# A two-helix minibinder against a ParB-like partition protein

The starting design was a 63-residue minibinder that laid two helices against a largely helical face of its target, a ParB-like partition protein from Clostridia. All structures and binding effects here are model predictions, and experiments might show otherwise.

Target sequence: MKPQRGLGRGLNALLSDEALNITAEGEATIKIVDINDIEPNFGQPRKKFSEEELQELSQSILEYGVIQPLIVREKNNKYEIVAGERRYRAARLAGLTELPIIIKLFSDQQTLEVALIENIQREDLNPMELACAYSLLMEHFDLTQEQVADKVGKSRTAVTNIMRLLKLTPYVQEKLREDAISYGHARAILAVKDIKLQKQLTDLVIEKQLSVREIEKYIQNLSSIKDKKKKDKEKELYNPFYREIQEDLQRVLGTRVAISKGAKKGKIEIEYYSDEELSRIIQIINANK

Starting binder: SAAEFEREFIAQMSAMLDHVKNNDPDSPDAQAEFRRLFRQLFRLQWRRFLARRAEAEARRRRQ

The predicted pose of the binder on its target:
């Protein structure tokens, strides 16, 4: 049994001429309506109109009718005046029972929102453009991520993932905007919290033309070893003997030590971060004659 | 600055709304112009976002 929502009742009524007109037109349509179905805008300050000016306009309306339609919007099964209150009052004074109106189907903001969403759906946007578009819809049109997803025909997860690109550094965002890296590359780089490393990874992708799979593996391996060069040297660095020596030296010296092995010679690299630290390291090395 | 990009962004949104209201949505020329304005809007949104983030970072660094 399908549960029925209040708005879901009469599903065929949602496909009514009224719904189809809204969808098909997208433009203002002139209608003639009963003047009693038109109401002033109650949310605006009271407007004062010169009685003399109203009488003059009323007389013109009696002679020529209301030529310029009122601009209204639908509210509570009636029409609320957006523009033309002076004409409305003059028409009532003249005794007219019907007036031409133009129904403004959306506010100006809603009109732009609909146009933007249609173009997001039709365009092959760069991922940064998509991220900015979704951000704009949420920020300026008061939409949630779920509402954006529904309107653009994507899953909430897809929208969320695109918007995470806004958390990348400006450098990485620029490279993604230029199509120098792909969306897949950018997603992989998002996993990296270190801002300077994000830049280095982006440069590596561009310089070596890495696939998404390659940069993903590189980043995964970084979580265990913390060296961006390690991918190419991993077999040698897996030797338990060198790793144990490296760890011992780090313990003794109190700083980072890296051992690299070449075909003819090896190197021991010791990082120091001040002249005091360098002096301390040298003293430790010189402690045994 | 953030203020400069905000003014340009508002002006661009206004221009796009005027275009939508004043043009035939089925005209190829109107569609092409809207696409140009559309991509320009998102460049502005991106620049606005970066400017706001830079100002927020500058505030944090002062304290």
């Amino acid at each position: 049994m399908k549960p029925q929502r209040g708005l879901g009742r009469g599903l065929n009524a949602l496909l009514s001429d009224e719904a189809l007109n809204i969808t098909a037109e997208g433009e203002a349509t002139i209608k003639i309506v009963d003047i009693n179905d038109i109401e002033p805008n109650f949310g605006q300050p009271r407007k004062k109109f010169s009685e003399e000016e109203l009488q003059e306009l009323s007389q013109s309306i009696l002679e020529y009718g209301v030529i310029q339609p009122l601009i209204v919007r639908e509210k509570n099964n009636k029409y609320e005046i957006v523009a033309g209150e002076r004409r409305y009052r003059a028409a009532r004074l003249a005794g007219l029972t019907e007036l031409p109106i133009i129904i403004k189907l959306f506010s100006d903001q809603q009109t732009l929102e609909v146009a933007l969403i249609e173009n997001i759906q039709r365009e092959d946007l760069n991922p940064m453009e998509l991220a900015c578009a979704y951000s704009l819809l949420m920020e300026h049109f008061d939409l949630t991520q779920e509402q954006v997803a529904d309107k653009v025909g994507k899953s909430r997860t897809a929208v969320t993932n695109i918007m995470r690109l806004l958390k990348l550094t400006p450098y990485v965002q620029e490279k993604l905007r230029e199509d120098a890296i792909s969306y897949g590359h950018a997603r992989a780089i998002l996993a990296v919290k270190d801002i300077k490393l994000q830049k280095q990874l982006t440069d590596l992708v561009i310089e070596k033309q890495l696939s998404v799979r390659e940069i993903e593996k590189y980043i995964q391996n970084l979580s265990s070893i913390k060296d961006k060069k390690k991918k190419d040297k991993e077999k040698e660095l897996y030797n338990p003997f060198y790793r144990e020596i490296q760890e011992d030296l780090q313990r003794v010296l109190g700083t980072r030590v890296a051992i690299s092995k070449g075909a003819k010679k090896g190197k021991i690299e010791i990082e120091y971060y001040s002249d005091e630290e360098l002096s301390r390291i040298i003293q430790i090395i010189n402690a045994n004659k | 600055s953030a203020a400069e990009f905000e003014r340009e962004f508002i002006a661009q949104m206004s221009a796009m709304l005027d275009h939508v209201k004043n043009n035939d949505p089925d005209s190829p020329d109107a569609q092409a112009e809207f696409r140009r304005l559309f991509r320009q809007l998102f460049r502005l949104q991106w620049r606005r976002f970066l400017a706001r983030r830079a100002e927020a970072e500058a505030r944090r660094r002062r304290q």

On the binder's first helix, Phe9, Met13 and Leu17 rested against the target, and Lys21 paired with target Asp108. The second helix set Phe38, Leu41 and Phe42 on a nonpolar patch around target Leu116, Leu125 and Leu136, while its arginines met target Glu123, Glu129 and Glu139. Mutated residues below always belong to the binder, and their contact partners to the target.

1. The first mutant combined Val20Trp, Phe34Trp and Arg35Glu. Val20 had grazed target Thr111 and Ala115, Phe34 had rested on Ala115 and Asn119, and Arg35 had formed a salt bridge with Glu123. The set was predicted to be severely damaging, and the start remained the running best. No reliable pose emerged, so crowding by the tryptophans and repulsion from target Glu123 were only possible causes.

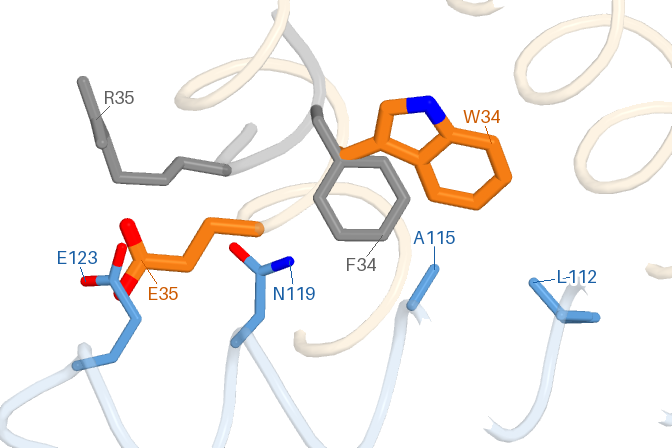
Phe34Trp and Arg35Glu near target Ala115, Asn119 and Glu123, with old side chains gray, new ones orange and target residues blue. Only one of the repeated predictions is pictured each time, with dashes for its possible hydrogen bonds; the text goes by what most predictions agree on, which may be fewer bonds.

2. Lys21Glu replaced the partner of target Asp108, and Phe42Tyr added a hydroxyl to a ring lying on Ala133 and Leu136. Predicted to be damaging, the pair was dropped. Glu21 now faced a like charge, while Tyr42 lay against target Met128, Glu129, Cys132 and Arg177. Turning a salt bridge into a repulsion plausibly contributed.

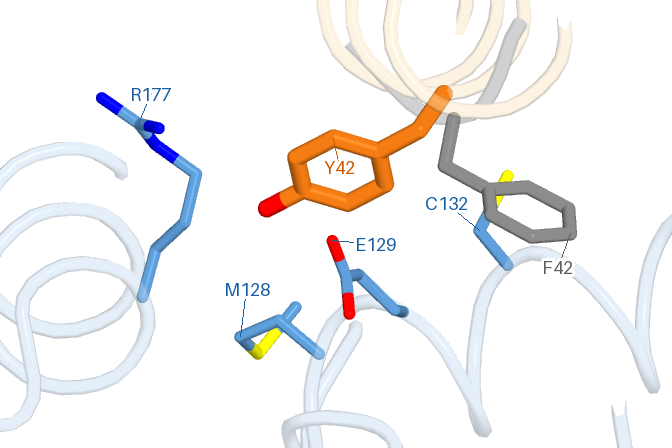
Phe42Tyr among target Met128, Glu129, Cys132 and Arg177.

3. Phe9Ile and Phe34Ile exchanged rings for smaller, branched side chains. Phe9 had leaned on target Leu136 and His140, and Phe34 on Ala115 and Asn119. This mutant was predicted to be strongly advantageous and became the running best. Ile9 only brushed the old partners and Ile34 made no lasting contact, but the binder shifted, and its Glu6 hydrogen-bonded to target Gln68 and His140. Less bulk may have let the helices settle better, though neither mutation was tested alone.

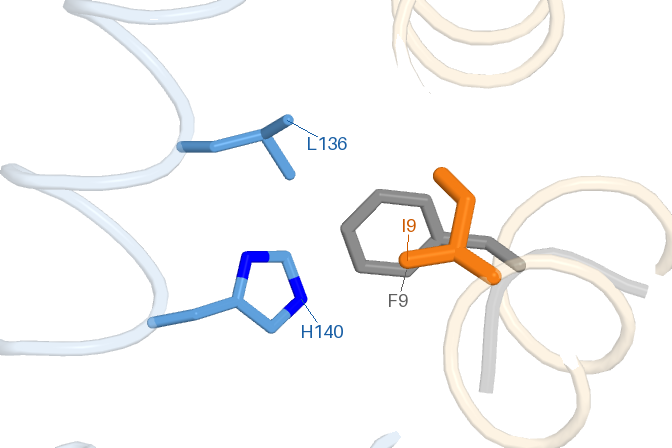
Phe9Ile beside target Leu136 and His140.

4. Next came Met13Leu and Asp18Asn. Met13 had nestled against target Leu112, His140 and Phe141, whereas Asp18 had no regular partner. The prediction was that they were damaging, and neither was kept. Leu13 reached only Leu112, and the shifted binder lost hydrogen bonds to target Gln68 and Glu139. Leucine perhaps fitted this particular pose less well than flexible methionine.

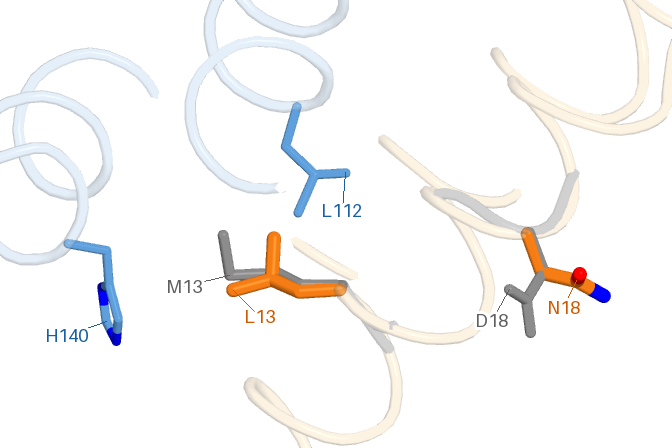
Met13Leu and Asp18Asn, shown with target Leu112 and His140.

5. Glu6Leu, Ala11Arg and Lys21Arg all fell on the first helix. Glu6 had hydrogen-bonded to target Gln68 and His140, Ala11 had skimmed target Ala19, and Lys21 had paired with Asp108. Together they were predicted to be highly damaging and were discarded. The binder could not be placed with confidence. Leucine's side chain cannot hydrogen-bond and arginine needs far more room than alanine, and either could have mattered.

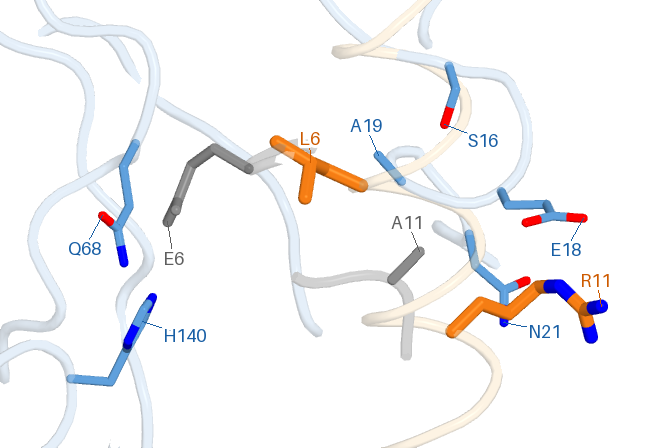
Glu6Leu and Ala11Arg with target residues including Ala19, Gln68 and His140.

6. Arg39Val and Arg53Tyr replaced arginines that had, respectively, paired with target Glu129 and hydrogen-bonded to the backbone of Leu166 and Leu168. The predicted effect was damaging, so the running best stood. Val39 found no partner, Tyr53 lay on target Thr169 and Pro170, and binder Glu6 left Gln68. The new packing apparently did not repay the lost polar contacts.

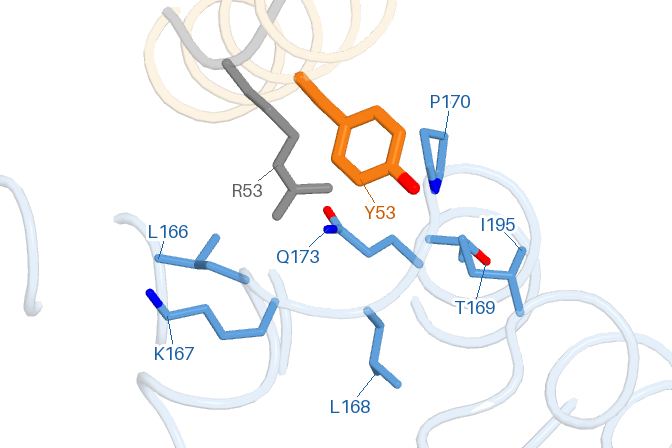
Arg53Tyr alongside the target stretch from Leu166 to Pro170.

7. Ile10Met changed a residue resting on target Pro69, and Arg53Thr shortened the one reaching the backbone of Leu166 and Leu168. The pair was predicted to be tolerated, with no clear change, and was not adopted. Met10 lightly touched target His140 and Thr53 held nothing steadily, suggesting that those backbone bonds were dispensable here.

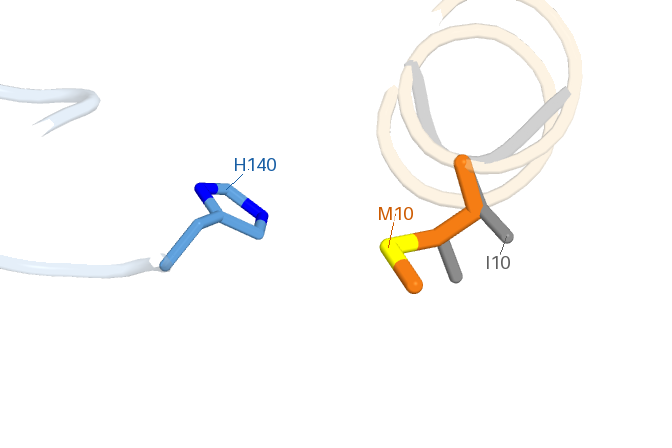
Ile10Met near target His140.

8. Phe42Leu, Arg43Tyr and Phe49Leu followed on the second helix. Phe42 had contacted target Leu116, Leu125, Glu129, Ala133 and Leu136, Arg43 had sat near Arg177, and Phe49 had covered Ser135 and Leu166. Predicted to be advantageous, all three entered the running best. Leu42 retained Leu125, Glu129 and Ala133, Tyr43 lay against Arg177, and Leu49 stayed on Leu166. Binder Met16 also reached target Leu116, and binder Phe38 regained Ile120 and Leu125. Relief of charge repulsion and this repacking may both have helped.

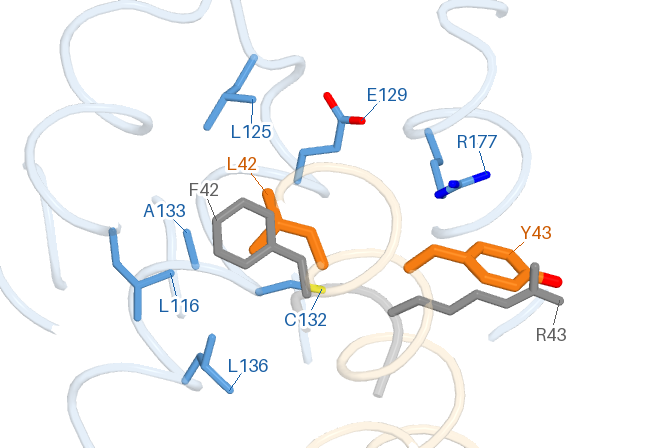
Phe42Leu and Arg43Tyr with target residues including Leu125, Glu129, Ala133 and Arg177.

9. Asp29Ala and Arg47Lys altered residues with no persistent target contact. They were predicted to be tolerated but neutral, and were left behind. The new side chains did not engage the target either, which probably explained the small consequence.

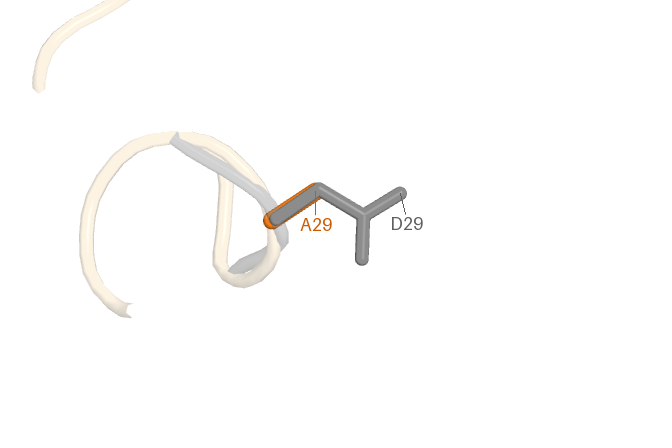
Asp29Ala, with no target residue close enough to draw.

10. Another mutant carried Ile9Pro, Arg39Pro and Leu42Ile. Ile9 had brushed target Leu136 and His140, Arg39 had bridged Glu123 and Glu129, and Leu42 had touched Leu125, Glu129 and Ala133. The combination was predicted to be severely damaging and went no further. Neither proline held the target, and Ile42 lost Leu125. Proline lacks the backbone amide hydrogen that helices rely on, so both helices may have suffered along with the contacts.

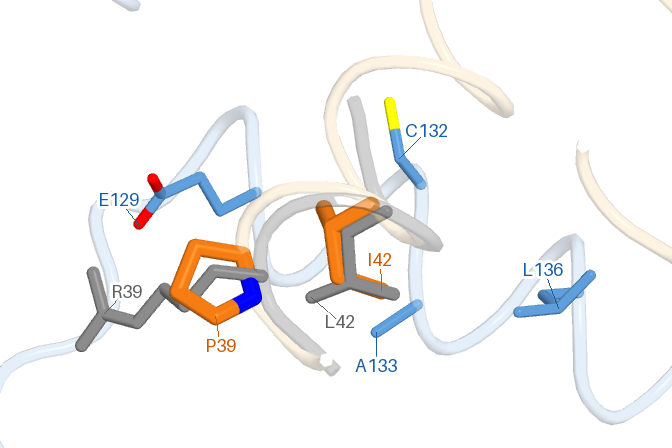
Leu42Ile and Arg39Pro near target Glu129, Cys132, Ala133 and Leu136.

11. Phe38Asp and Tyr43Asp swapped rings for acids. Phe38 had sat among target Leu116, Asn119, Ile120, Glu123 and Leu125, and Tyr43 against Arg177. Their predicted effect was strongly damaging, and the running best was retained. There was no dependable pose to inspect, but a charge in the largely nonpolar site of Phe38, beside target Glu123, seemed the likeliest problem.

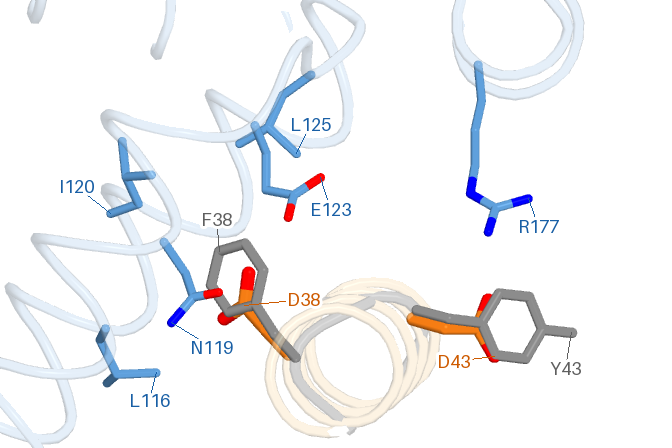
Phe38Asp and Tyr43Asp with target residues including Leu116, Ile120, Leu125 and Arg177.

12. Met13Ile, Arg39Met and Arg53Glu came together. Met13 had lain on target Leu112, His140 and Phe141, Arg39 had paired with Glu123 and Glu129, and Arg53 had held the backbone of Leu166 and Leu168. This set was predicted to be damaging and was put aside. Ile13 merely grazed Leu112, Met39 settled on Leu125, and Glu53 had no stable partner. Thinner packing and lost salt bridges could each have contributed.

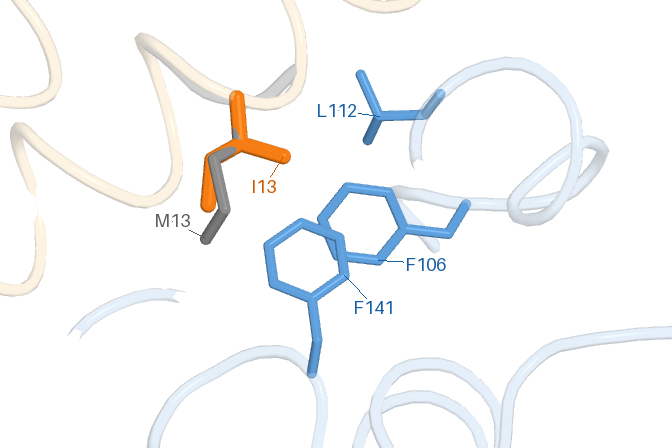
Met13Ile beside target Phe106, Leu112 and Phe141.

13. Met13Leu returned, now with Ile34Phe. Met13 had contacted target Leu112, His140 and Phe141, while Ile34 had just reached Asn119. Predicted to be tolerated, the pair left matters about level and was not kept. Leu13 met target Phe106, Leu112 and Phe141, and Phe34 again covered Ala115 and Asn119. Leucine's fit thus seemed to depend on its surroundings, and a ring at binder position 34 was not necessarily a liability.

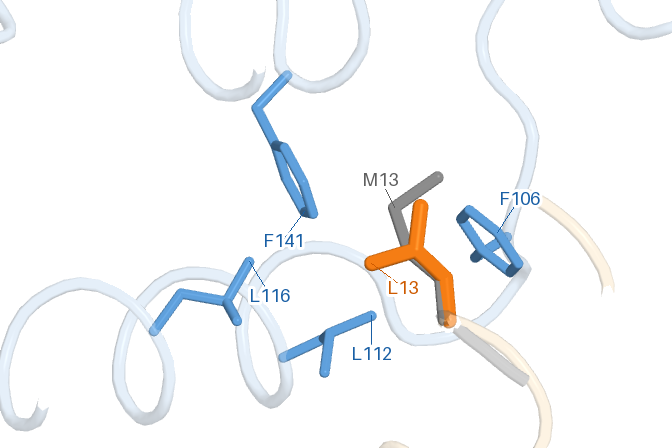
Met13Leu among target Phe106, Leu112, Leu116 and Phe141.

14. Ile10Phe, Met13Asn and Leu50Tyr were tried next. Ile10 had no steady partner in this pose, Met13 had occupied its site on target Leu112, His140 and Phe141, and Leu50 had rested on Pro170. The mutant was predicted to be damaging and was dropped. Phe10 reached target Gln68 and Ile102 and Tyr50 kept Pro170, but Asn13 retained only Leu112. A short polar amide probably suited that greasy site poorly.

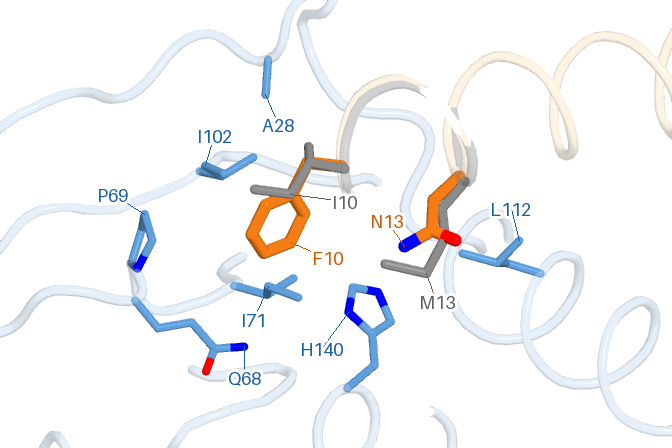
Met13Asn and Ile10Phe with target residues including Gln68, Ile102, Leu112 and His140.

15. Leu42Tyr changed the residue on target Leu125, Glu129 and Ala133, and Gln45His the one touching Cys132 and Leu136 and hydrogen-bonding to Ser135. They were predicted to be tolerated without real gain, leaving the running best in place. His45 preserved glutamine's contacts. Tyr42 added target Leu116, Leu136 and a hydrogen bond to Asn119, but binder Phe38 lost Ile120 and Leu125, so gains and losses may have cancelled.

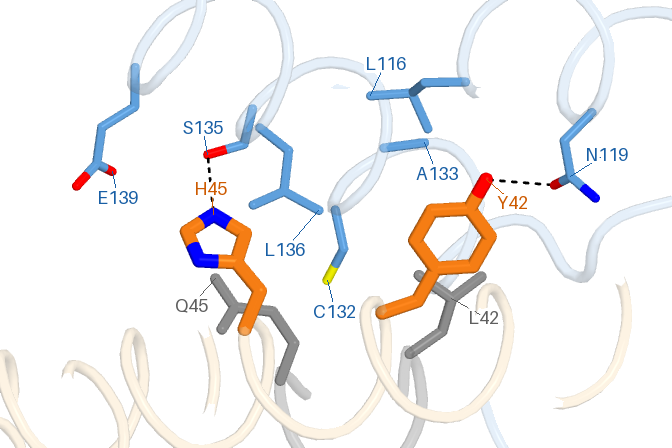
Leu42Tyr and Gln45His near target Leu116, Asn119, Cys132, Ser135 and Leu136.

16. Val20Ile enlarged a residue skimming target Thr111 and Ala115, and Tyr43Asp replaced the ring on Arg177. The pair was predicted to be tolerated, essentially a draw, and was not carried forward. Ile20 remained in light contact, while Asp43 formed a salt bridge with Arg177, which plausibly stood in for the ring's packing.

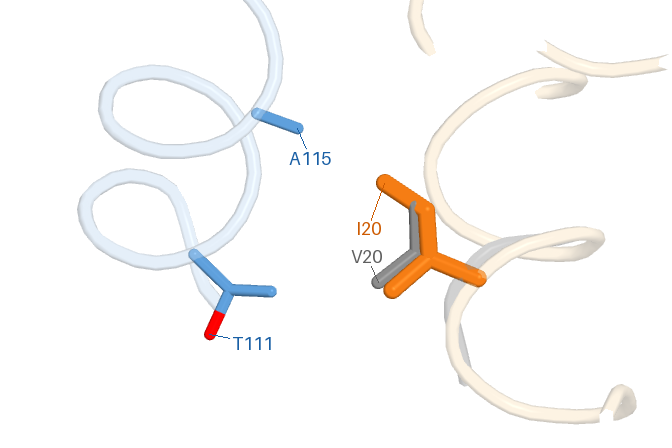
Val20Ile beside target Thr111 and Ala115.

The best design overall was mutant 8, carrying Phe9Ile, Phe34Ile, Phe42Leu, Arg43Tyr and Phe49Leu. Its interface was confidently modelled, and together these mutations were predicted to be strongly advantageous over the start.

Final binder: SAAEFEREIIAQMSAMLDHVKNNDPDSPDAQAEIRRLFRQLLYLQWRRLLARRAEAEARRRRQ

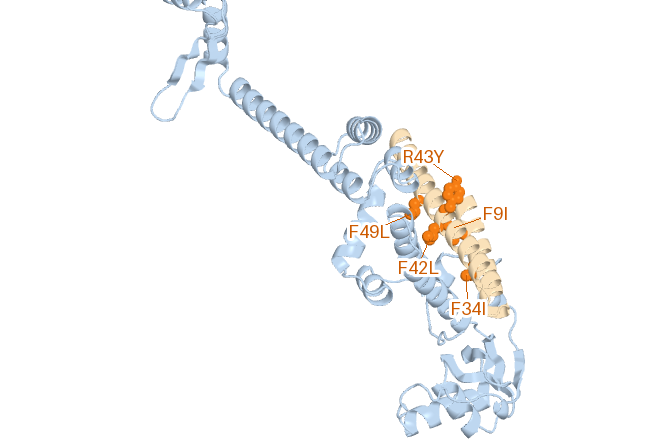
The final complex, with the target pale blue, the binder pale orange and side chains that differ from the start as orange spheres.

For this target, the predictions favored a nonpolar core: binder Phe38 against target Leu116, Ile120 and Leu125, and binder Met13 against Leu112 and Phe141, with leucine an acceptable substitute at 13 in only one setting. Binder Leu17, Leu41 and Trp46 also carried the interface but were never varied. Around that core, the favored design matched target acids with binder Lys21, Arg35, Arg39, Arg48 and Arg52, and offered target Ser135 a hydrogen bond from position 45.

The predictions also favored moderate aliphatic side chains at binder positions 9, 34, 42 and 49, although these arrived in groups and rings were sometimes tolerated at 34 and 42. Opposite target Arg177, they favored designs with tyrosine or aspartate at 43. They disfavored combinations that put proline in the helices, isoleucine or asparagine at 13, an acid at 38, or negative charge facing target Asp108 or Glu123.